The site on this SOUL heme-binding protein from Chlorobiaceae poses a mixed chemical problem. Aromatic rings and small residues lie along a helix, next to loops carrying lysines, so a binder has to cover nonpolar surface while accommodating charged and polar groups close by. The binder here is a nanobody, numbered sequentially along its chain rather than by an antibody scheme. All structures and outcomes are model predictions, and experiments might show different effects on binding.

Target sequence: MSGFLLAGCSVVGKRSADEPSFTLQKKDGVFEVRHYGRTVYAETVVDGAYAKTSGVAFSRLAGYIFGKNRAKQKIPMTAPVLQEPVSLKIPMTAPVLQEKKGDGWLMSFVMPDGSRLETLPEPLDPAVKLREAEGRSVAVIGYAGLHSEKNIRKYAGLLKEWIGKKGYRAISEPRAASYDPPWTIPFLRRNEVQIDVE

Starting nanobody: EVQLVESGGGLVQAGGSLRLSCAASGSISSFVVMGWYRQAPGKQRVVVASIFSDGYTKYSNSVKGRFTISRDNAKNTVYLQMNSLKPEDTAVYYCWLLSPSGWQYWGQGTQVTVSS

In the starting model, the nanobody's V33, F52, W96 and L98 gather around the target's helical F66, while its CDR2 reaches the target loop containing G67 and K68. Mutations are always in the nanobody, and the residues they contact belong to the target.

The first variant is F52->L + Y56->G, both in CDR2. F52 lies against the target's G63, F66, G67 and K68, and Y56 against K68 and L124. The modelled interface deteriorates sharply, and no reliable pose emerges. Losing both rings probably strips away much of the cover over the helix and loop, though their separate roles cannot be told apart.

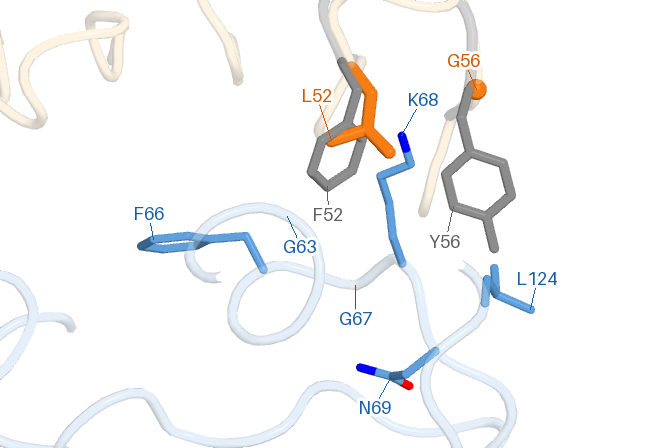
F52->L + Y56->G overlaid on the earlier pose near target G63, F66, G67, K68 and L124, with old side chains gray, new ones orange and target residues blue. Each close-up shows one of several predicted models, with close polar atoms joined by dashes; the text goes by what most predictions agree on, which may be fewer bonds.

Next comes K58->L + S99->N. K58 in CDR2 rests on the target's G67 and hydrogen bonds to its backbone, while S99 in CDR3 only grazes the target's F58. This variant ranks better and becomes the best design so far. The nanobody adopts a different pose, with L58 still on G67 but without the hydrogen bond, and N99 as marginal as the serine was. Leucine may suit because it covers the glycine without bringing a positive charge near the target's K68, but the new pose complicates any assignment of credit.

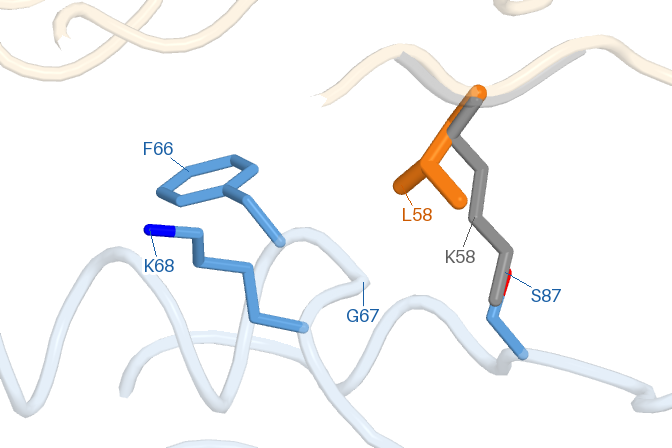
K58->L near target F66, G67, K68 and S87, with the old binder overlaid on the new pose.

On that background, D54->L + P100->W alters a CDR2 aspartate that forms a salt bridge with the target's K68 and a CDR3 proline that sits on G55. It ranks far worse, with no dependable placement of the nanobody. Leucine cannot pair with a lysine's charge, and tryptophan may be too large to lie so close to the helix.

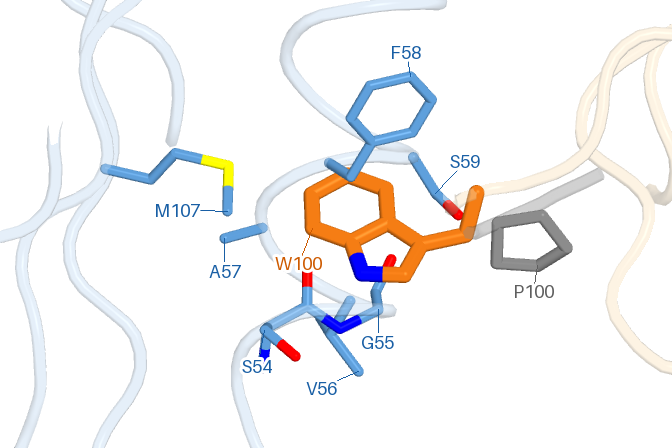
P100->W overlaid on the earlier pose, near target G55, F58 and S59.

V33->I + W103->Q pairs CDR1 with CDR3. In the current pose V33 has no consistent partner, and W103 lies against the target's P182 and W183. The modelled interface improves, and both mutations join L58 and N99 in the best design so far. The pose shifts, I33 reaches F66, and Q103 keeps contact with W183. Isoleucine's extra carbon plausibly closes a gap beside the phenylalanine, although the glutamine could also contribute.

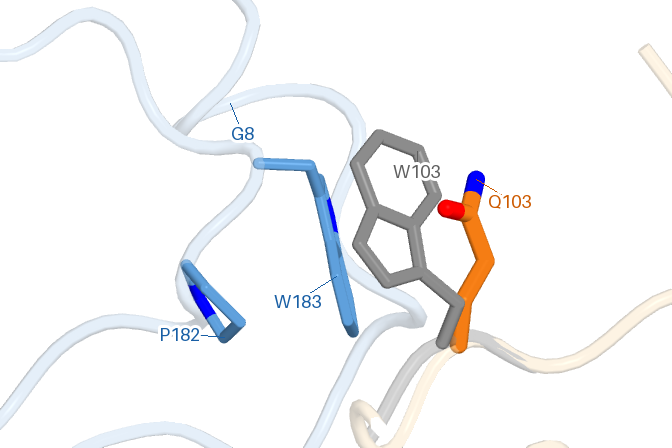
W103->Q beside target P182 and W183.

F52->A + W96->L changes two aromatics that meet the target's F66, with F52 also touching G63 and K68. The result ranks far worse and yields no trustworthy complex. Both replacements are smaller, so the likely cost is a loss of packing around F66.

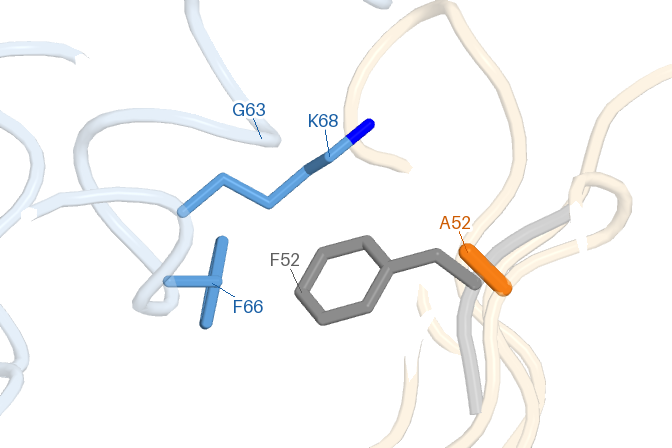
F52->A overlaid on the earlier pose, facing target G63, F66 and K68.

In F52->W + L98->N, the same CDR2 ring changes along with a CDR3 leucine that rests on F66. The modelled interface deteriorates severely, leaving the binding mode unresolved. Tryptophan may not fit the space that phenylalanine occupies, and asparagine would set a polar amide against a nonpolar ring. Either could be enough.

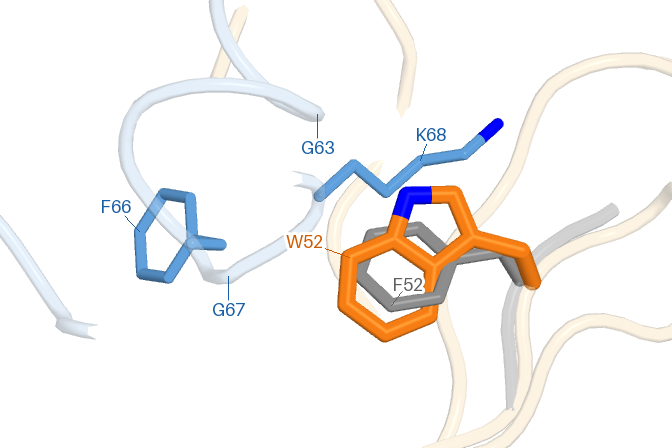
F52->W overlaid on the earlier pose, near target G63, F66, G67 and K68.

I33->A + G102->I involves the isoleucine on F66 and a CDR3 glycine that brushes the target's F58 and W183. This combination ranks far worse, and the model cannot settle on a pose. Alanine is probably too short to reach F66, while a branched side chain in place of glycine may restrict the shape of CDR3.

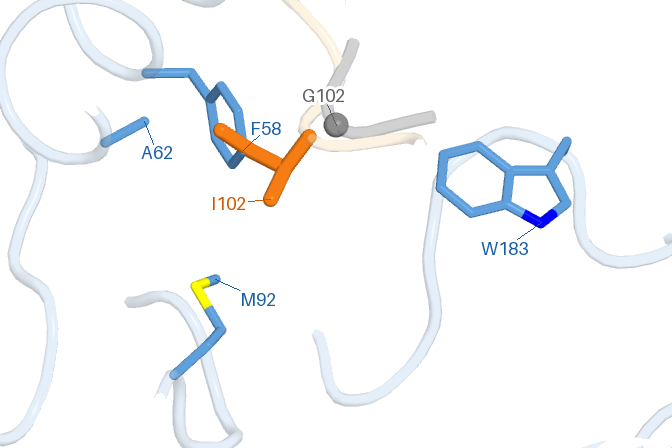
G102->I overlaid on the earlier pose, among target F58, A62, M92 and W183.

Y56->L + G102->Y takes the tyrosine that covers the target's K68 and L124 together with that same lightly engaged glycine. The variant ranks worse. Y102 packs against the target's F58, V96 and P182, and the nanobody's L98 gains F58, but L56 retains only K68. The lost reach to L124 may outweigh these additions, or the new ring may fit at some cost to the loop.

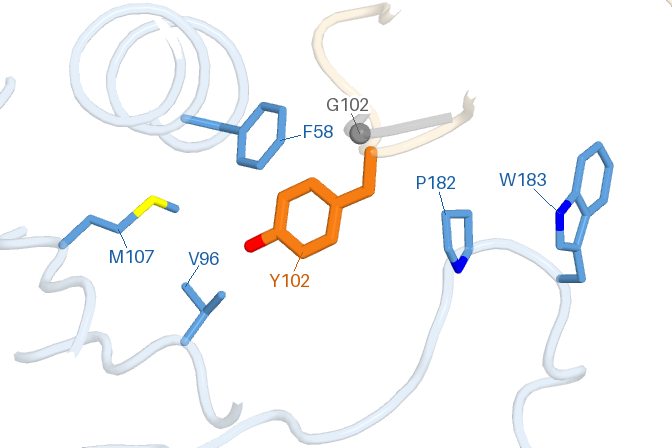
G102->Y among target F58, V96, P182 and W183.

D54->Q + L58->A changes the CDR2 residues that pair with the target's K68 and cover G67. The modelled interface deteriorates greatly, and no credible pose remains. Glutamine is polar but lacks the charge for a salt bridge, and alanine offers little surface, so the pair probably loosens the hold on this loop at both points.

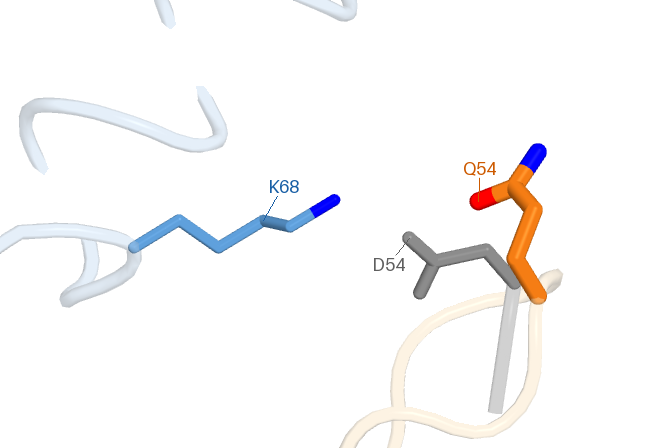
D54->Q overlaid on the earlier pose, next to target K68.

F52->L + D54->S replaces the ring over G63, F66 and K68 and the carboxylate that pairs with K68. It ranks far worse, with the nanobody's position left uncertain. Leucine keeps the hydrophobicity but not the flat face, and serine keeps polarity but not charge, which suggests that general chemical resemblance is insufficient in at least one of these places.

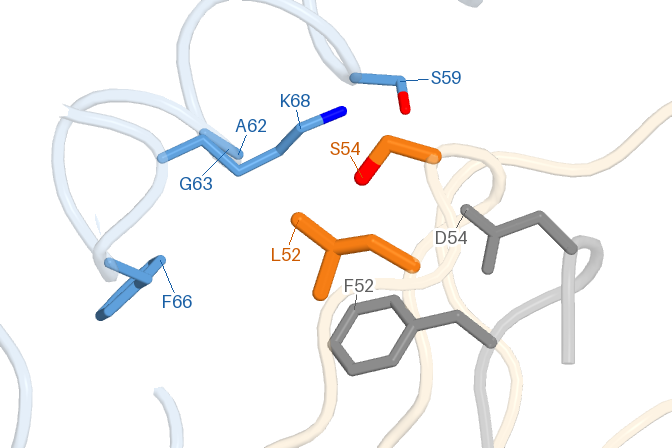
F52->L + D54->S near target A62, G63, F66 and K68.

With F52->E + P100->F, the residues concerned are that ring again and the proline on the target's G55. The modelled interface deteriorates heavily and no convincing arrangement is found. Glutamate might seem a partner for K68, but it would also put a charge against F66. Phenylalanine at 100, like tryptophan earlier, may crowd the helix.

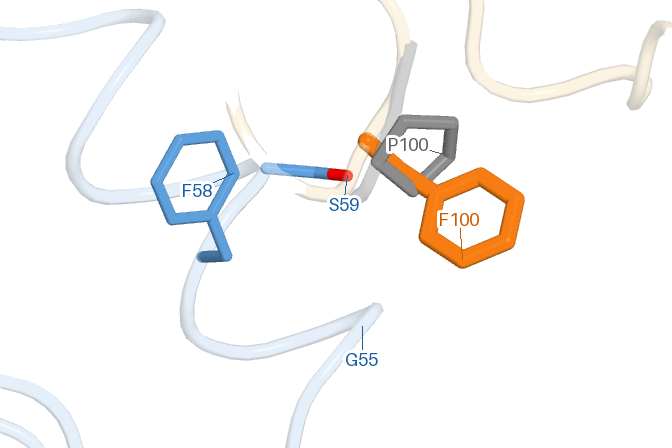
P100->F overlaid on the earlier pose, beside target G55, F58 and S59.

S101->R + G102->T alters neighbors in CDR3 that both skim the target's F58 and W183, with S101 also close to P182. This one ranks worse. R101 makes only glancing contact with P182 and W183, whereas T102 packs on F58 and P182 and the nanobody's L98 picks up F58. The contacts do not explain the decline.

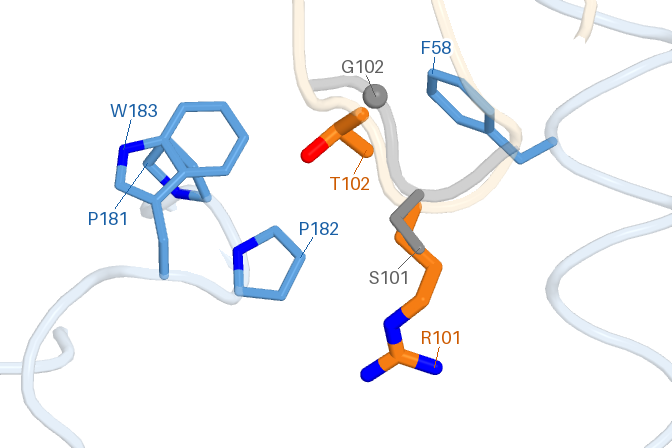
S101->R + G102->T near target F58, P181, P182 and W183.

V32->G + Q103->M changes a CDR1 valine resting on the target's S59 and the glutamine against W183. The modelled interface deteriorates. In a shifted pose, M103 still meets W183 and the nanobody's I33 gains A62, but G32 scarcely reaches S59. Removing the valine side chain may take away a support against the helix and leave CDR1 more flexible.

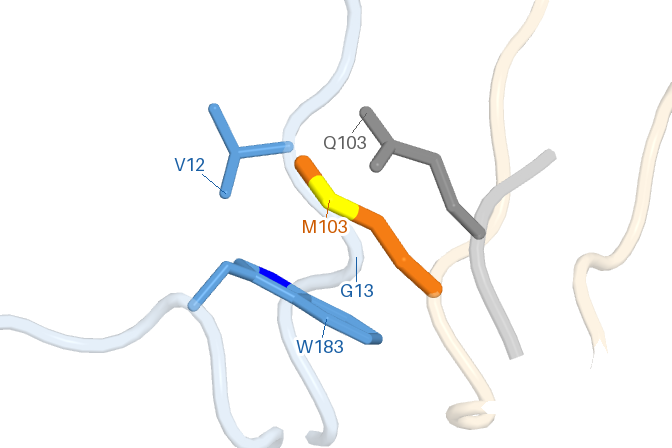
Q103->M near target V12, G13 and W183.

P100->Q + G102->N replaces the proline on G55 and the glycine lying loosely by the target's F58 and W183. The variant ranks better and is carried forward as the best design so far. Q100 keeps the G55 contact and adds a hydrogen bond to S59, while N102 packs on F58. A slender, flexible glutamine can plausibly follow the helix and reach the serine where a large ring could not. Since tyrosine and threonine at 102 also reached F58 in variants that ranked worse, that contact alone is no guarantee of a gain.

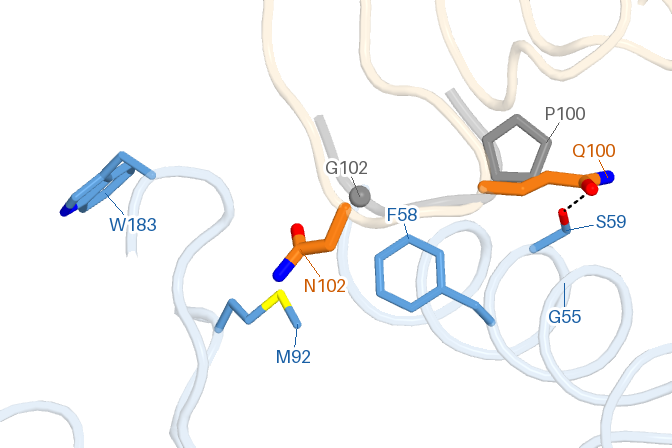
P100->Q + G102->N among target G55, F58, S59, M92 and W183.

Q100->E + N102->D turns both amides into carboxylates, one at the contact with G55 and S59 and the other against the target's F58. The modelled interface deteriorates drastically, with no reliable pose. The shapes hardly change, which points to charge. Two nearby acids would be costly to remove from water and may repel each other, and neither can donate a hydrogen bond as an amide does.

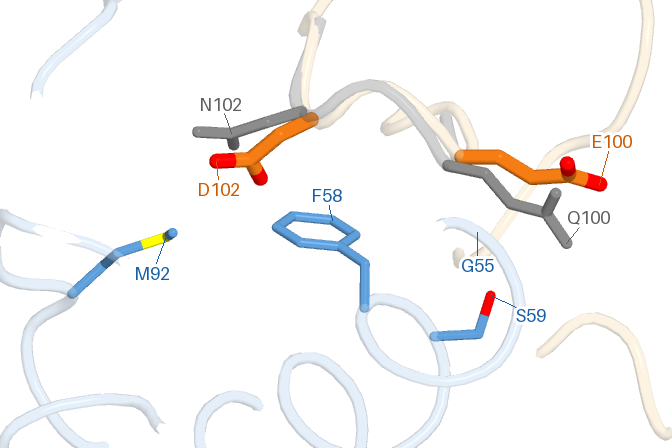
Q100->E + N102->D overlaid on the earlier pose, near target G55, F58, S59 and M92.

I33->L + N102->L places leucine at the positions that touch the target's F66 and F58. It ranks far worse, and the model finds no well-defined complex. Leucine has isoleucine's volume but branches farther from the backbone, so it may fit F66 poorly, or position 102 may need its small polar group. Facing an aromatic ring evidently does not make every hydrophobic side chain suitable.

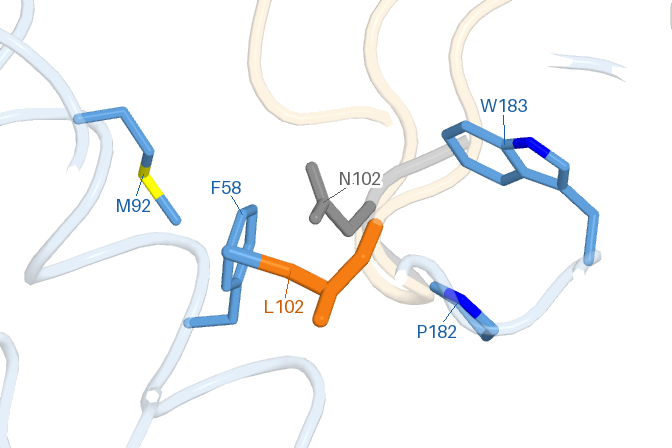
N102->L among target F58, M92, P182 and W183.

S50->K + L58->Y changes a CDR2 serine with no regular target contact and the leucine on G67. The modelled interface deteriorates by a wide margin. The pose shifts, K50 hydrogen bonds to the backbone of F66, and Y58 lies against S87 instead of G67. The larger side chains may push CDR2 out of its seat, and the new hydrogen bond does not compensate.

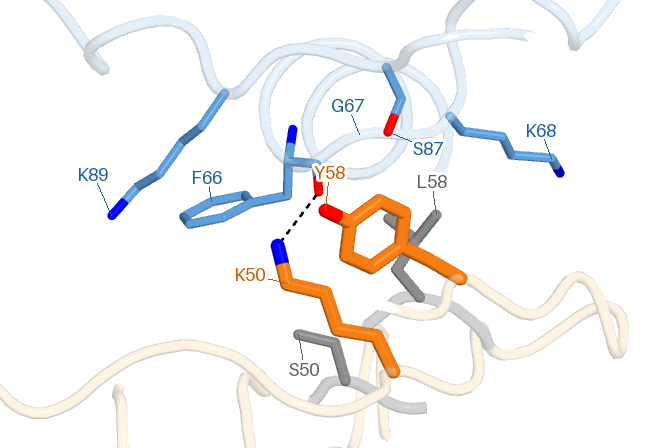
S50->K + L58->Y near target F66, G67, K68, S87 and K89.

The best design overall carries V33->I + K58->L + S99->N + P100->Q + G102->N + W103->Q. It ranks far better than the starting nanobody, and its predicted interface is moderately confident.

Final nanobody: EVQLVESGGGLVQAGGSLRLSCAASGSISSFVIMGWYRQAPGKQRVVVASIFSDGYTLYSNSVKGRFTISRDNAKNTVYLQMNSLKPEDTAVYYCWLLNQSNQQYWGQGTQVTVSS

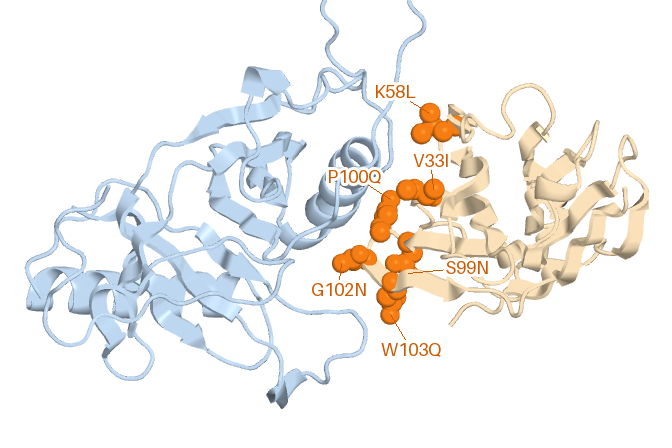
The whole final complex, with the target pale blue, the nanobody pale orange and side chains that differ from the start as orange spheres.

The predictions favor a closely fitted nonpolar cluster around the target's F66, supplied by the nanobody's I33, F52, W96 and L98, with L98 also reaching the target's F58. At the adjoining loop they favor an aspartate at binder position 54 to pair with K68, a tyrosine at 56 spanning K68 and L124, and a medium-sized aliphatic residue at 58 over G67. Every variant that replaces F52 or D54 ranks far worse, though mutations always come in pairs, so each single-position preference is an inference.

Farther along the helix, the models prefer the nanobody's V32 against S59 and neutral amides in CDR3: Q100 on G55 and hydrogen bonded to S59, N102 on the target's F58, and Q103 by P182. They argue against shrinking or polarizing the cluster around F66, removing the charge opposite K68, placing large rings at binder position 100, or putting acids at both 100 and 102. They also give little reason to add bulk merely to gain contacts, particularly when an existing contact is lost in exchange.